# Mutating a nanobody against a fungal thioredoxin

A helical glutamate, able to accept hydrogen bonds and pair with a positive charge, marks this site on thioredoxin from Dothideomycetes. Nearby lie a second helix bearing leucine and methionine, and a strand with accessible backbone.

Target sequence: MSEPSIPTLSSKAAYLKAVMYSGVTVLEGTATWCAQCKAIAPEVQKMVSEYPDVHFYTYDVDETPDIAQELGVSAMPTFSVFKDGDIQEGVTGAKVKELRKAIEANL

Starting nanobody: QLQLVESGGGLVQAGGSLRLSCTASGSTYSMGWFRQGPGKEREFVAYIYVSDGSTYYADSVKGRFTISRDNAKNTLYLQMNSLKSEDTAVYYCAARFPSRHIKYVWGKGTRVTVSS

Modelled complex:
């Protein structure tokens, strides 16, 4: 059974649009060379199903460095958790339990 | 302390124009306009970054709205042309100030009503 793919933000305008959701939005900063990003990807995909009202996105820090700079991202993966247009929390590293906690604190 | 004050909203007929203003209490890193229509989610309209002057627009307003800034006055503008009934909303100014926090500061909003 295929899982829905997590959309990629390919511009600053797409990022500005995405984060205005009134619920929880999770943005993952990733890179093609990031082994930890590949390692956590199955767990993040499970969270998409577990949190159907949470909007998940990725962005590639090399393709969209303006998004990475806006969010202060210096290591991959980094997750930025938004609620109602405002960033609430960042999770640096492949830390599944911390990401779940950050999401659930903002539901 | 950190404050944004919007002005310029009102009632206008479709096809008309309005110019919104937003004055910041101090220097900002970036500023933009967002809006919330009746029964809808708040949505991005336009955004400008102070350092490089780069601008961004939602697809629904491209070619009709222009964002600009007067750096000396810390004032943000939105020129809205060719207004449609779908543009009816409360328009909010939002800004990021140079600080340790990356959260937006939001104004209280100014109402724009576009009648047919």
């Amino acid at each position: 059974m295929s899982e829905p793919s997590i959309p990629t933000l390919s511009s600053k305008a797409a990022y500005l649009k995405a984060v205005m959701y009134s619920g929880v939005t999770v943005l993952e900063g990733t890179a093609t060379w990031c082994a930890q990003c590949k390692a956590i990807a199955p767990e993040v995909q499970k969270m998409v199903s577990e949190y159907p009202d949470v909007h998940f996105y990725t962005y590639d820090v090399d393709e969209t460095p303006d998004i990475a700079q806006e969010l202060g991202v210096s290591a991959m993966p980094t997750f930025s958790v938004f609620k109602d247009g405002d960033i609430q929390e960042g999770v640096t590293g492949a830390k599944v339990k911390e990401l779940r906690k950050a999401i659930e604190a903002n539901l | 302390q950190l404050q944004l004050v919007e002005s310029g909203g009102g009632l206008v007929q479709a096809g008309g124009s309005l110019r919104l203003s937003c004055t910041a209490s101090g220097s900002t890193y970036s500023m933009g306009w967002f809006r919330q229509g009746p029964g809808k989610e708040r949505e991005f309209v336009a955004y400008i970054y102070v350092s490089d002057g780069s601008t961004y627009y939602a697809d629904s307003v491209k070619g009709r709205f222009t964002i600009s800034r007067d750096n000396a006055k810390n004032t943000l503008y939105l020129q809205m042309n060719s207004l449609k009934s779908e543009d009816t909303a409360v328009y909010y100014c939002a800004a990021r100030f140079p600080s340790r926090h990356i959260k937006y500061v939001w104004g209280k909003g100014t109402r724009v009503t576009v009648s047919s």

All structures here were predicted, and the verdicts on binding were computed from them rather than measured. Numbering is sequential along each chain and follows no antibody scheme.

Initially, binder Tyr49 and Arg96 met that glutamate, Glu70, while aromatic binder residues covered target Lys12, Leu16, Lys17 and Met20. Each trial mutated the template, meaning the best design up to that point.

## Trial 1: Arg96Phe

Arg96Phe, in the binder's third antigen-binding loop (CDR3), was predicted to be severely damaging. Arginine had formed a salt bridge with target Glu70 and hydrogen bonds to its backbone and to Tyr15. Phenylalanine can supply none of these, which may explain why the variant could not be placed reliably.

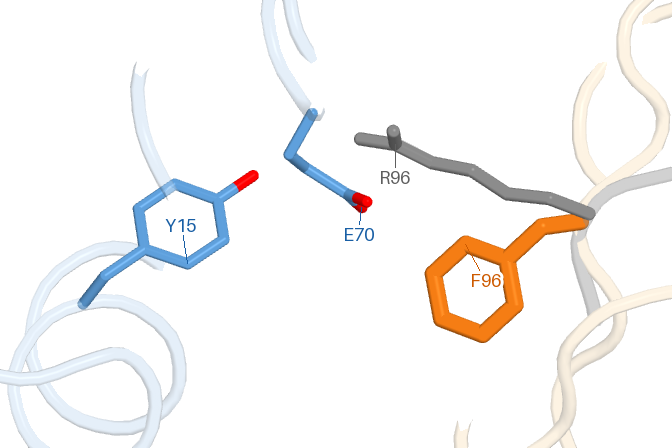
Arg96Phe overlaid on the template's pose, with the old side chain gray, the new one orange, and target Tyr15 and Glu70 blue. Each close-up shows one of several predicted models, with close polar atoms joined by dashes; the text follows the consensus of the predictions, so the two can differ.

## Trial 2: Lys103Leu

Lys103Leu, further along CDR3, gave a poorer predicted binder. Lysine had only grazed target Asp86, Ile87 and Gln88, yet the variant's position became uncertain. Such light contacts do not explain the loss.

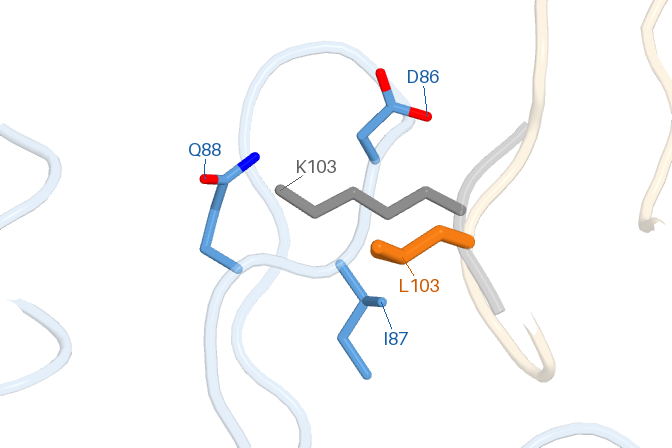
Lys103Leu beside target Asp86, Ile87 and Gln88.

## Trial 3: Tyr47Ile

Tyr47Ile, at the start of CDR2, was predicted to be tolerated, leaving the template unchanged. Both side chains rested against target Leu16, suggesting that a nonpolar surface sufficed without a ring. Binder Arg42 also gained a hydrogen bond to the backbone of target Asp84.

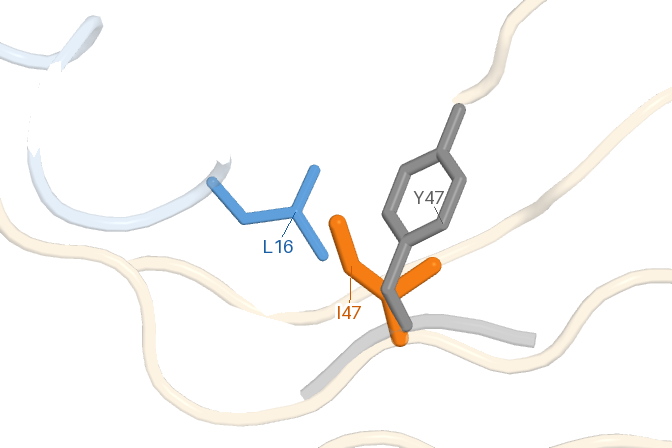
Tyr47Ile beside target Leu16.

## Trial 4: Tyr29Glu and Arg96Asn

Together, Tyr29Glu and Arg96Asn were predicted to be damaging, and no dependable complex emerged. In CDR1, Tyr29 had brushed target Glu70, so a glutamate there might repel it. Asparagine, short and neutral, could not reproduce the salt bridge of binder Arg96. Either mutation could have been responsible.

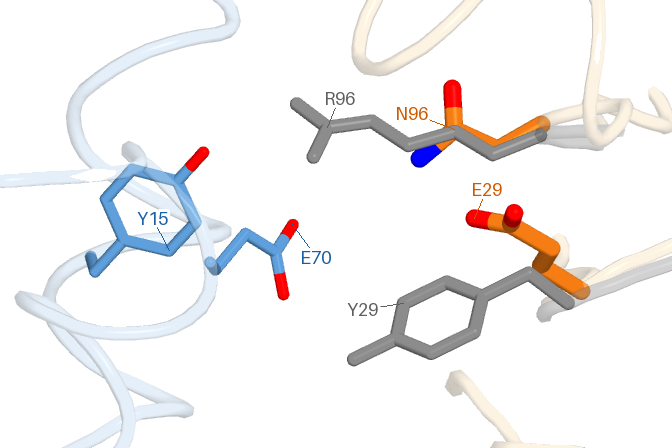
Tyr29Glu and Arg96Asn with target Tyr15 and Glu70.

## Trial 5: Lys103Pro

Lys103Pro made neither a better nor a poorer predicted binder and was not kept. Proline settled against target Asp86, and binder Arg42 and Arg100 gained contacts with target Asp84 and Gly72, respectively. Binder Ile102 lost its packing against target Ile87, perhaps cancelling those gains.

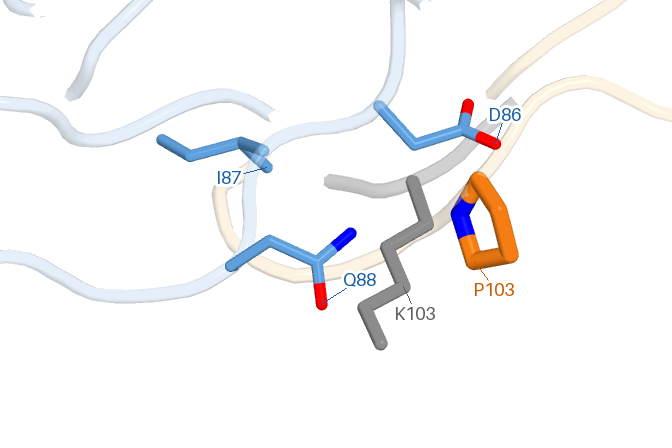
Lys103Pro near target Asp86, Ile87 and Gln88.

## Trial 6: Tyr104Asn

Tyr104Asn, near the end of CDR3, was predicted to be advantageous and entered the template. Tyrosine had hydrogen-bonded to target Asp86 through its backbone alone. Asparagine kept that bond and added one from its side chain, so a short amide probably suited the acidic neighbour. Binder Arg42 also bonded to the backbone of target Asp84, although that contact had appeared earlier without a net benefit.

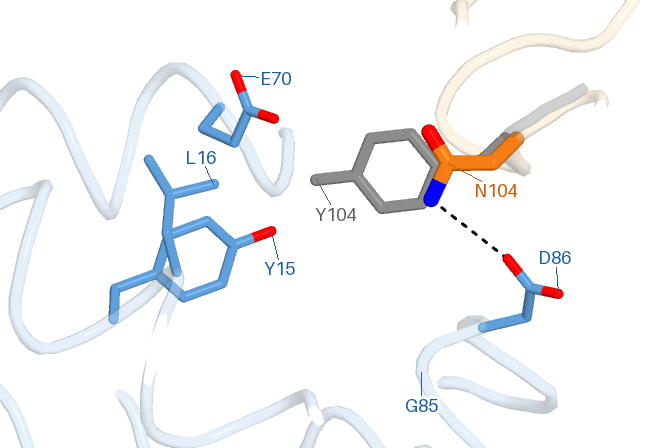
Tyr104Asn with target residues including Gly85 and Asp86.

## Trial 7: Tyr56Gly

A far poorer predicted binder came from Tyr56Gly, on the strand leaving CDR2. The ring had covered target Lys12 and Leu16, and without it no convincing arrangement was found. Glycine removes packing surface and loosens the backbone, and either effect may have mattered.

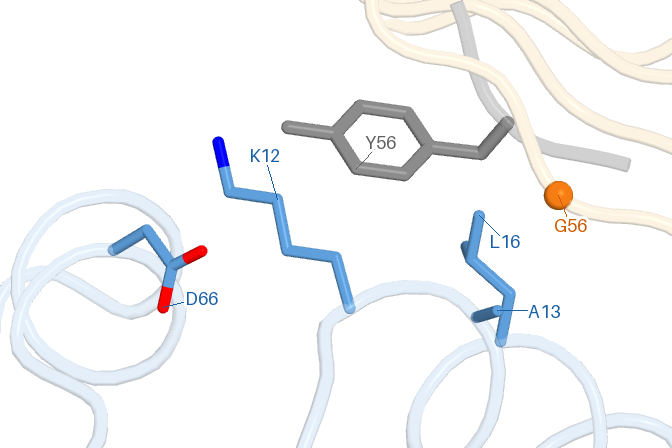
Tyr56Gly with target Lys12, Ala13, Leu16 and Asp66.

## Trial 8: His101Arg and Ile102Leu

The CDR3 pair His101Arg and Ile102Leu produced a better predicted binder, which became the template. Neither residue at position 101 touched the target consistently. Ile102 had lain against target Leu71 and Ile87; leucine kept both, reached Glu70 and formed a backbone-to-backbone hydrogen bond with Ile87.

Elsewhere, binder Tyr29 bonded to target Glu70, and binder Arg96 and Asn104 to the backbone of target Gly85, while some contacts with target Lys12, Met20 and Ser22 lapsed. Leucine branches further from the backbone than isoleucine and may have seated the loop better, but this trial did not separate the mutations.

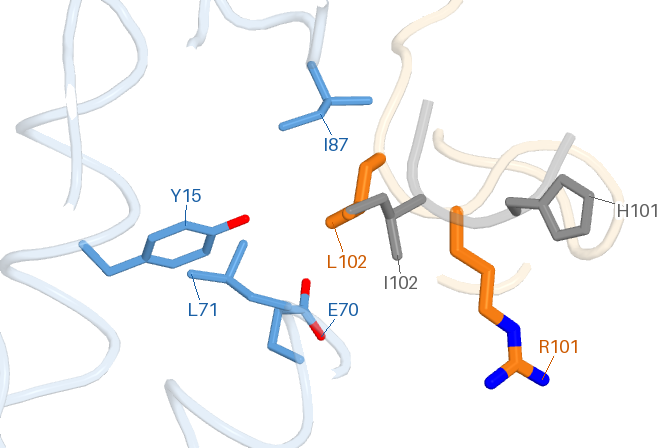
His101Arg and Ile102Leu with target Tyr15, Glu70, Leu71 and Ile87.

## Trial 9: Tyr49Gln

In CDR2, Tyr49Gln was predicted to be tolerated but was not adopted. Tyrosine had pressed against target Lys12 and Glu70 and hydrogen-bonded to the latter. Glutamine bonded to Lys12 instead, amid mixed gains and losses elsewhere. One polar contact apparently could stand in for another between these charged residues.

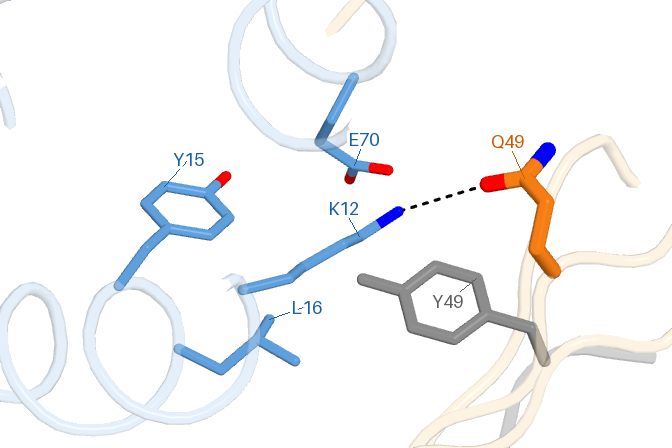
Tyr49Gln with target Lys12, Tyr15, Leu16 and Glu70.

## Trial 10: Tyr47Arg

Tyr47Arg was predicted to be highly damaging. Tyrosine had leaned on target Leu16, whereas the arginine variant had no trustworthy placement. A charged group was probably costly beside this nonpolar side chain.

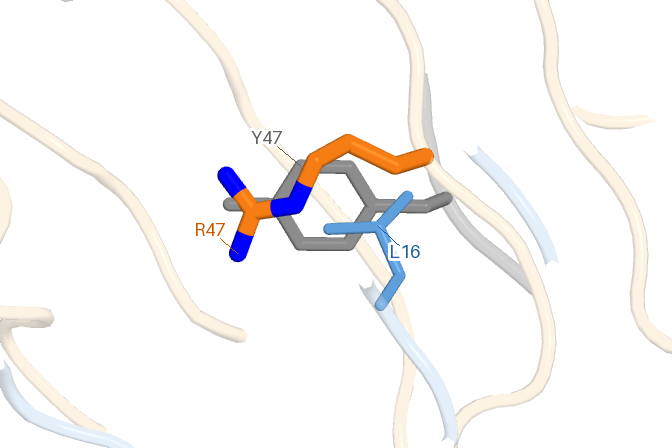
Tyr47Arg next to target Leu16.

## Trial 11: Phe97Met

Phe97Met, in CDR3, was predicted to be advantageous and was carried forward. Neither side chain made lasting contact with the target, and binder Arg96 lost its bond to the backbone of target Gly85. The contacts leave this gain unexplained, though an effect on loop shape is possible.

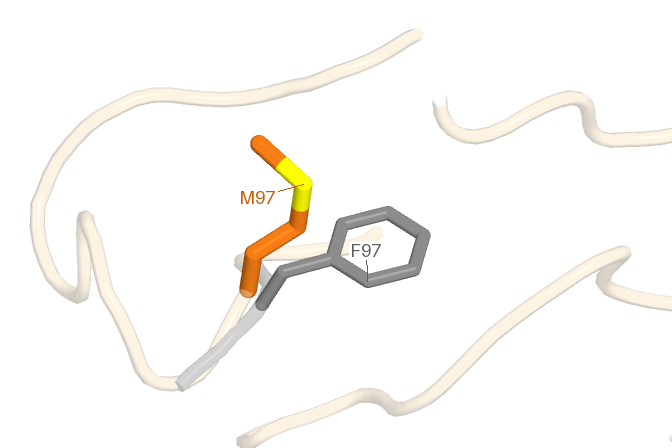
Phe97Met, with no target residue near enough to draw.

## Trial 12: Tyr47Glu

With Tyr47Glu, the nanobody became a much poorer predicted binder. Glutamate still touched target Leu16, but binder Tyr56, Arg96 and Asn104 lost contacts with target Ala13, Tyr15 and Gly85, respectively. A regained bond to the backbone of target Ser22 did not compensate. Alongside the isoleucine and arginine results, this suggested that position 47 disfavored either charge.

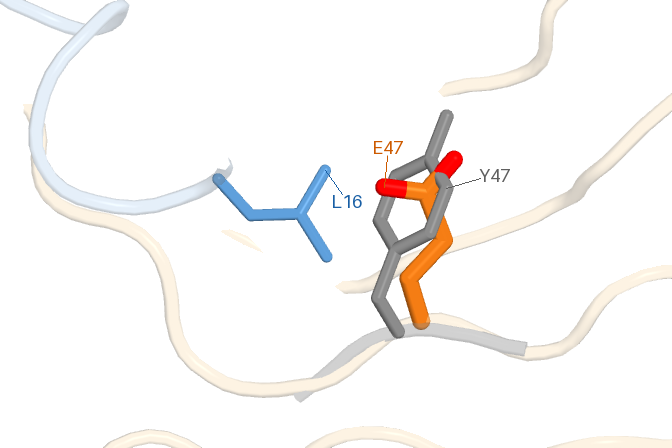
Tyr47Glu alongside target Leu16.

## Trial 13: Leu102Tyr

Leu102Tyr was predicted to be strongly damaging. Tyrosine preserved the backbone bond and packing with target Ile87 but lost leucine's contacts with Glu70 and Leu71. Binder Lys103 also stopped packing against Ile87. The large, flat ring probably fitted this spot poorly.

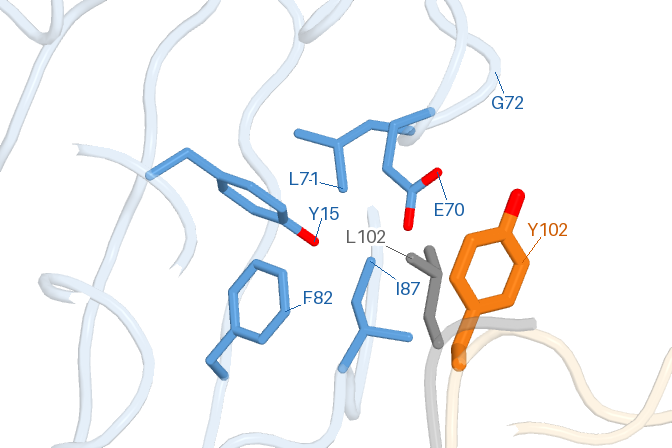
Leu102Tyr among target residues including Glu70, Leu71 and Ile87.

## Trial 14: Leu102Asn and Asn104His

Combining Leu102Asn with Asn104His yielded a poorer predicted binder. Asn102 retained the backbone bond to target Ile87 but none of leucine's packing. His104 kept the bonds to target Asp86 and lost the one to Gly85. Other contacts with target Ala13, Tyr15 and Glu70 also disappeared. Reduced nonpolar contact is a plausible cause, though neither mutation was tested alone.

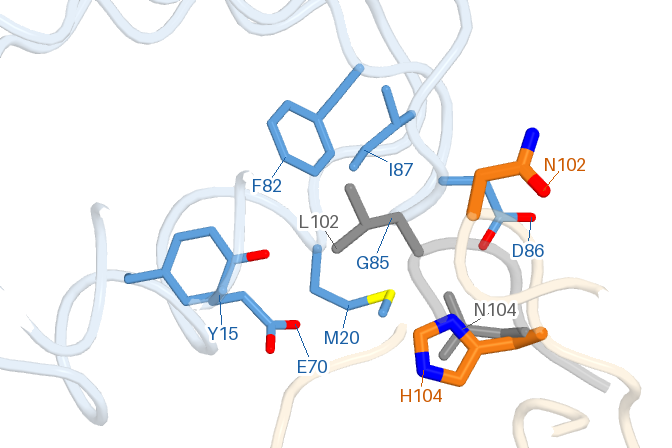
Leu102Asn and Asn104His with target residues including Gly85, Asp86 and Ile87.

## Trial 15: Tyr56Lys and Leu102Ile

Tyr56Lys with Leu102Ile was predicted to be very damaging, and the complex could not be modelled with confidence. Lysine replaced a ring spanning target Lys12, Ala13 and Leu16, and may have repelled Lys12. Isoleucine may also have disturbed the fit against target Leu71 and Ile87, so the cause remained ambiguous.

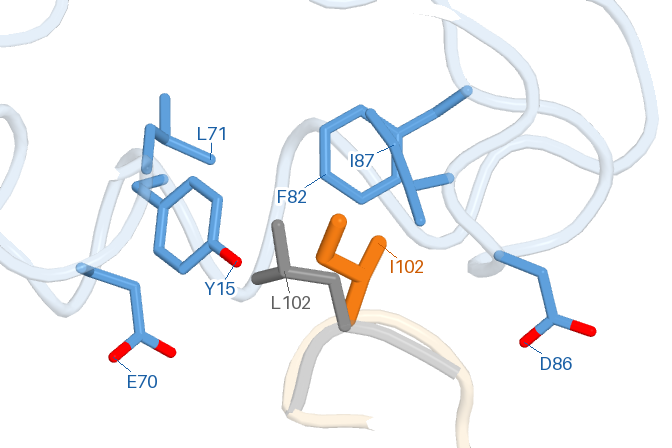
Leu102Ile overlaid on the template's pose, near target Glu70, Leu71 and Ile87.

## Trial 16: Tyr49Ile

Tyr49Ile left a far poorer predicted binder. Tyrosine's packing and its hydrogen bond to target Glu70 gave way to a glancing contact with Lys12. Since glutamine had been tolerated, isoleucine's lack of a polar tip or its shorter, branched shape likely mattered more than the missing ring.

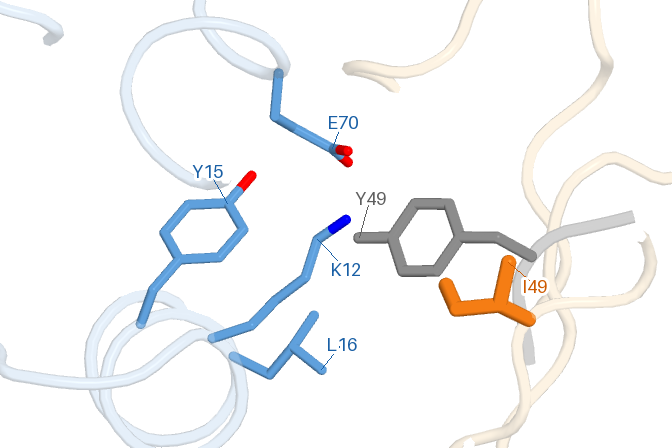
Tyr49Ile near target Lys12, Tyr15, Leu16 and Glu70.

## Trial 17: Leu102Asp

Leu102Asp was predicted to be severely damaging. Aspartate still lay against target Ile87 but lost the backbone bond and the contacts with Glu70 and Leu71, while binder Lys103 lost its packing against Ile87. A small, charged side chain probably suited neither the nonpolar patch nor the nearby glutamate.

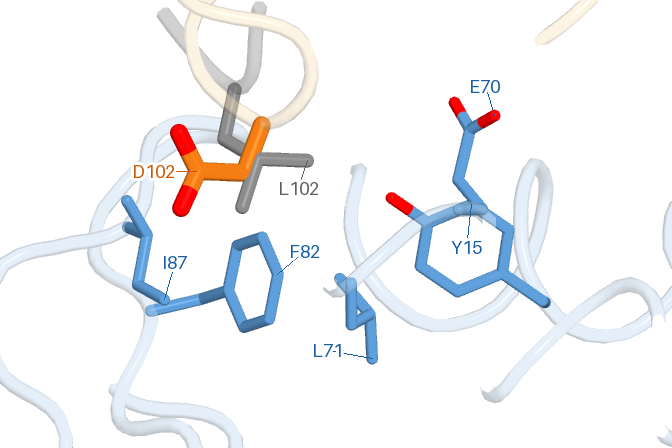
Leu102Asp with target residues including Glu70, Leu71 and Ile87.

## Trial 18: Leu102Ile and Asn104Leu

A much poorer predicted binder resulted from Leu102Ile plus Asn104Leu. Isoleucine kept only the packing against target Ile87, a contact binder Lys103 lost. Leu104 merely skimmed target Met20, Gly85 and Asp86, making none of asparagine's hydrogen bonds. Together, the mutations seemed to loosen CDR3 from the target strand.

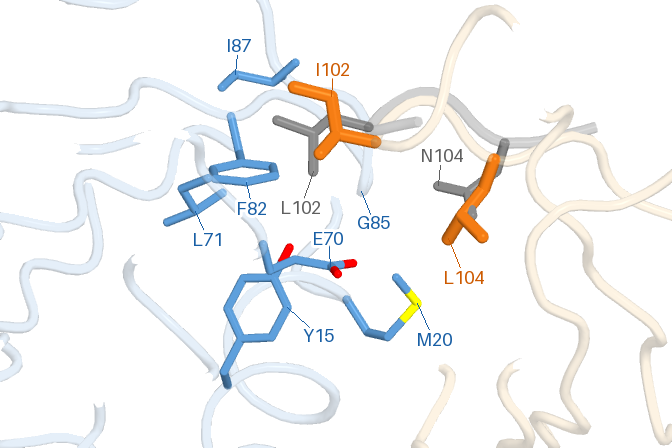
Leu102Ile and Asn104Leu with target residues including Met20, Gly85 and Ile87.

## Trial 19: Arg96Phe

Repeated on the updated template, Arg96Phe was again predicted to be highly damaging. It removed the hydrogen bond to target Tyr15 and the salt bridge with Glu70, and no reliable binding orientation was found. The intervening mutations apparently had not made arginine dispensable.

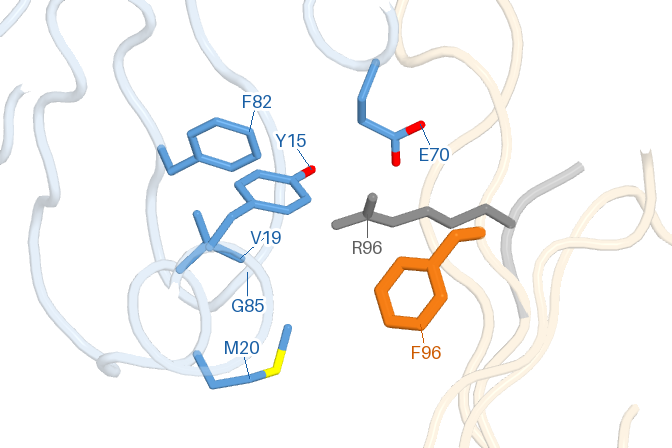
Arg96Phe overlaid on the template's pose, with target residues including Tyr15, Glu70 and Gly85.

## The resulting design

The best design carried Phe97Met, His101Arg, Ile102Leu and Tyr104Asn, all in CDR3. It was a far better predicted binder than the starting nanobody, with a confidently modelled interface.

Final nanobody: QLQLVESGGGLVQAGGSLRLSCTASGSTYSMGWFRQGPGKEREFVAYIYVSDGSTYYADSVKGRFTISRDNAKNTLYLQMNSLKSEDTAVYYCAARMPSRRLKNVWGKGTRVTVSS

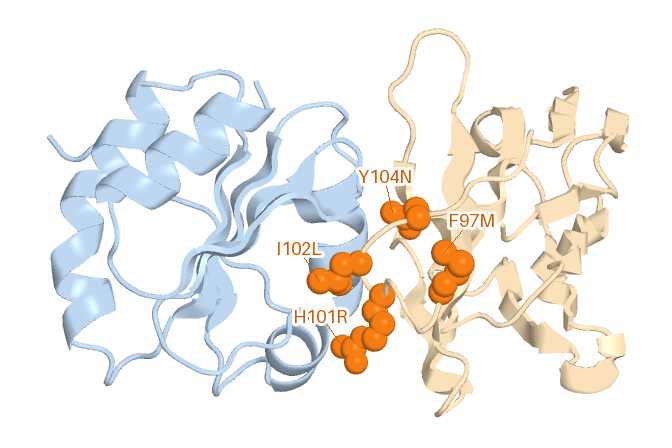
The whole final complex, with the target pale blue, the binder pale orange and the mutated side chains as orange spheres.

## What this target wants from a binder

Around target Glu70, the predictions favor polar partners: arginine at binder position 96, which also bonds to target Tyr15, and tyrosine or glutamine at 49. Along the target strand, they favor asparagine at 104 for hydrogen bonds to Gly85 and Asp86, and leucine at 102 to cover Leu71 and Ile87 while the backbones pair. Methionine at 97 is favored without steady contact; arginine at 101 was never assessed alone.

Over target Leu16, the predictions favor uncharged packing surfaces: tyrosine at binder position 56, and tyrosine or isoleucine at 47. Binder Phe34, Phe44 and Trp106 cover the same helix but were not varied.

The predictions argue against charge at 47, isoleucine at 49, loss of the ring at 56, phenylalanine at 96, tyrosine or aspartate at 102, and leucine at 103.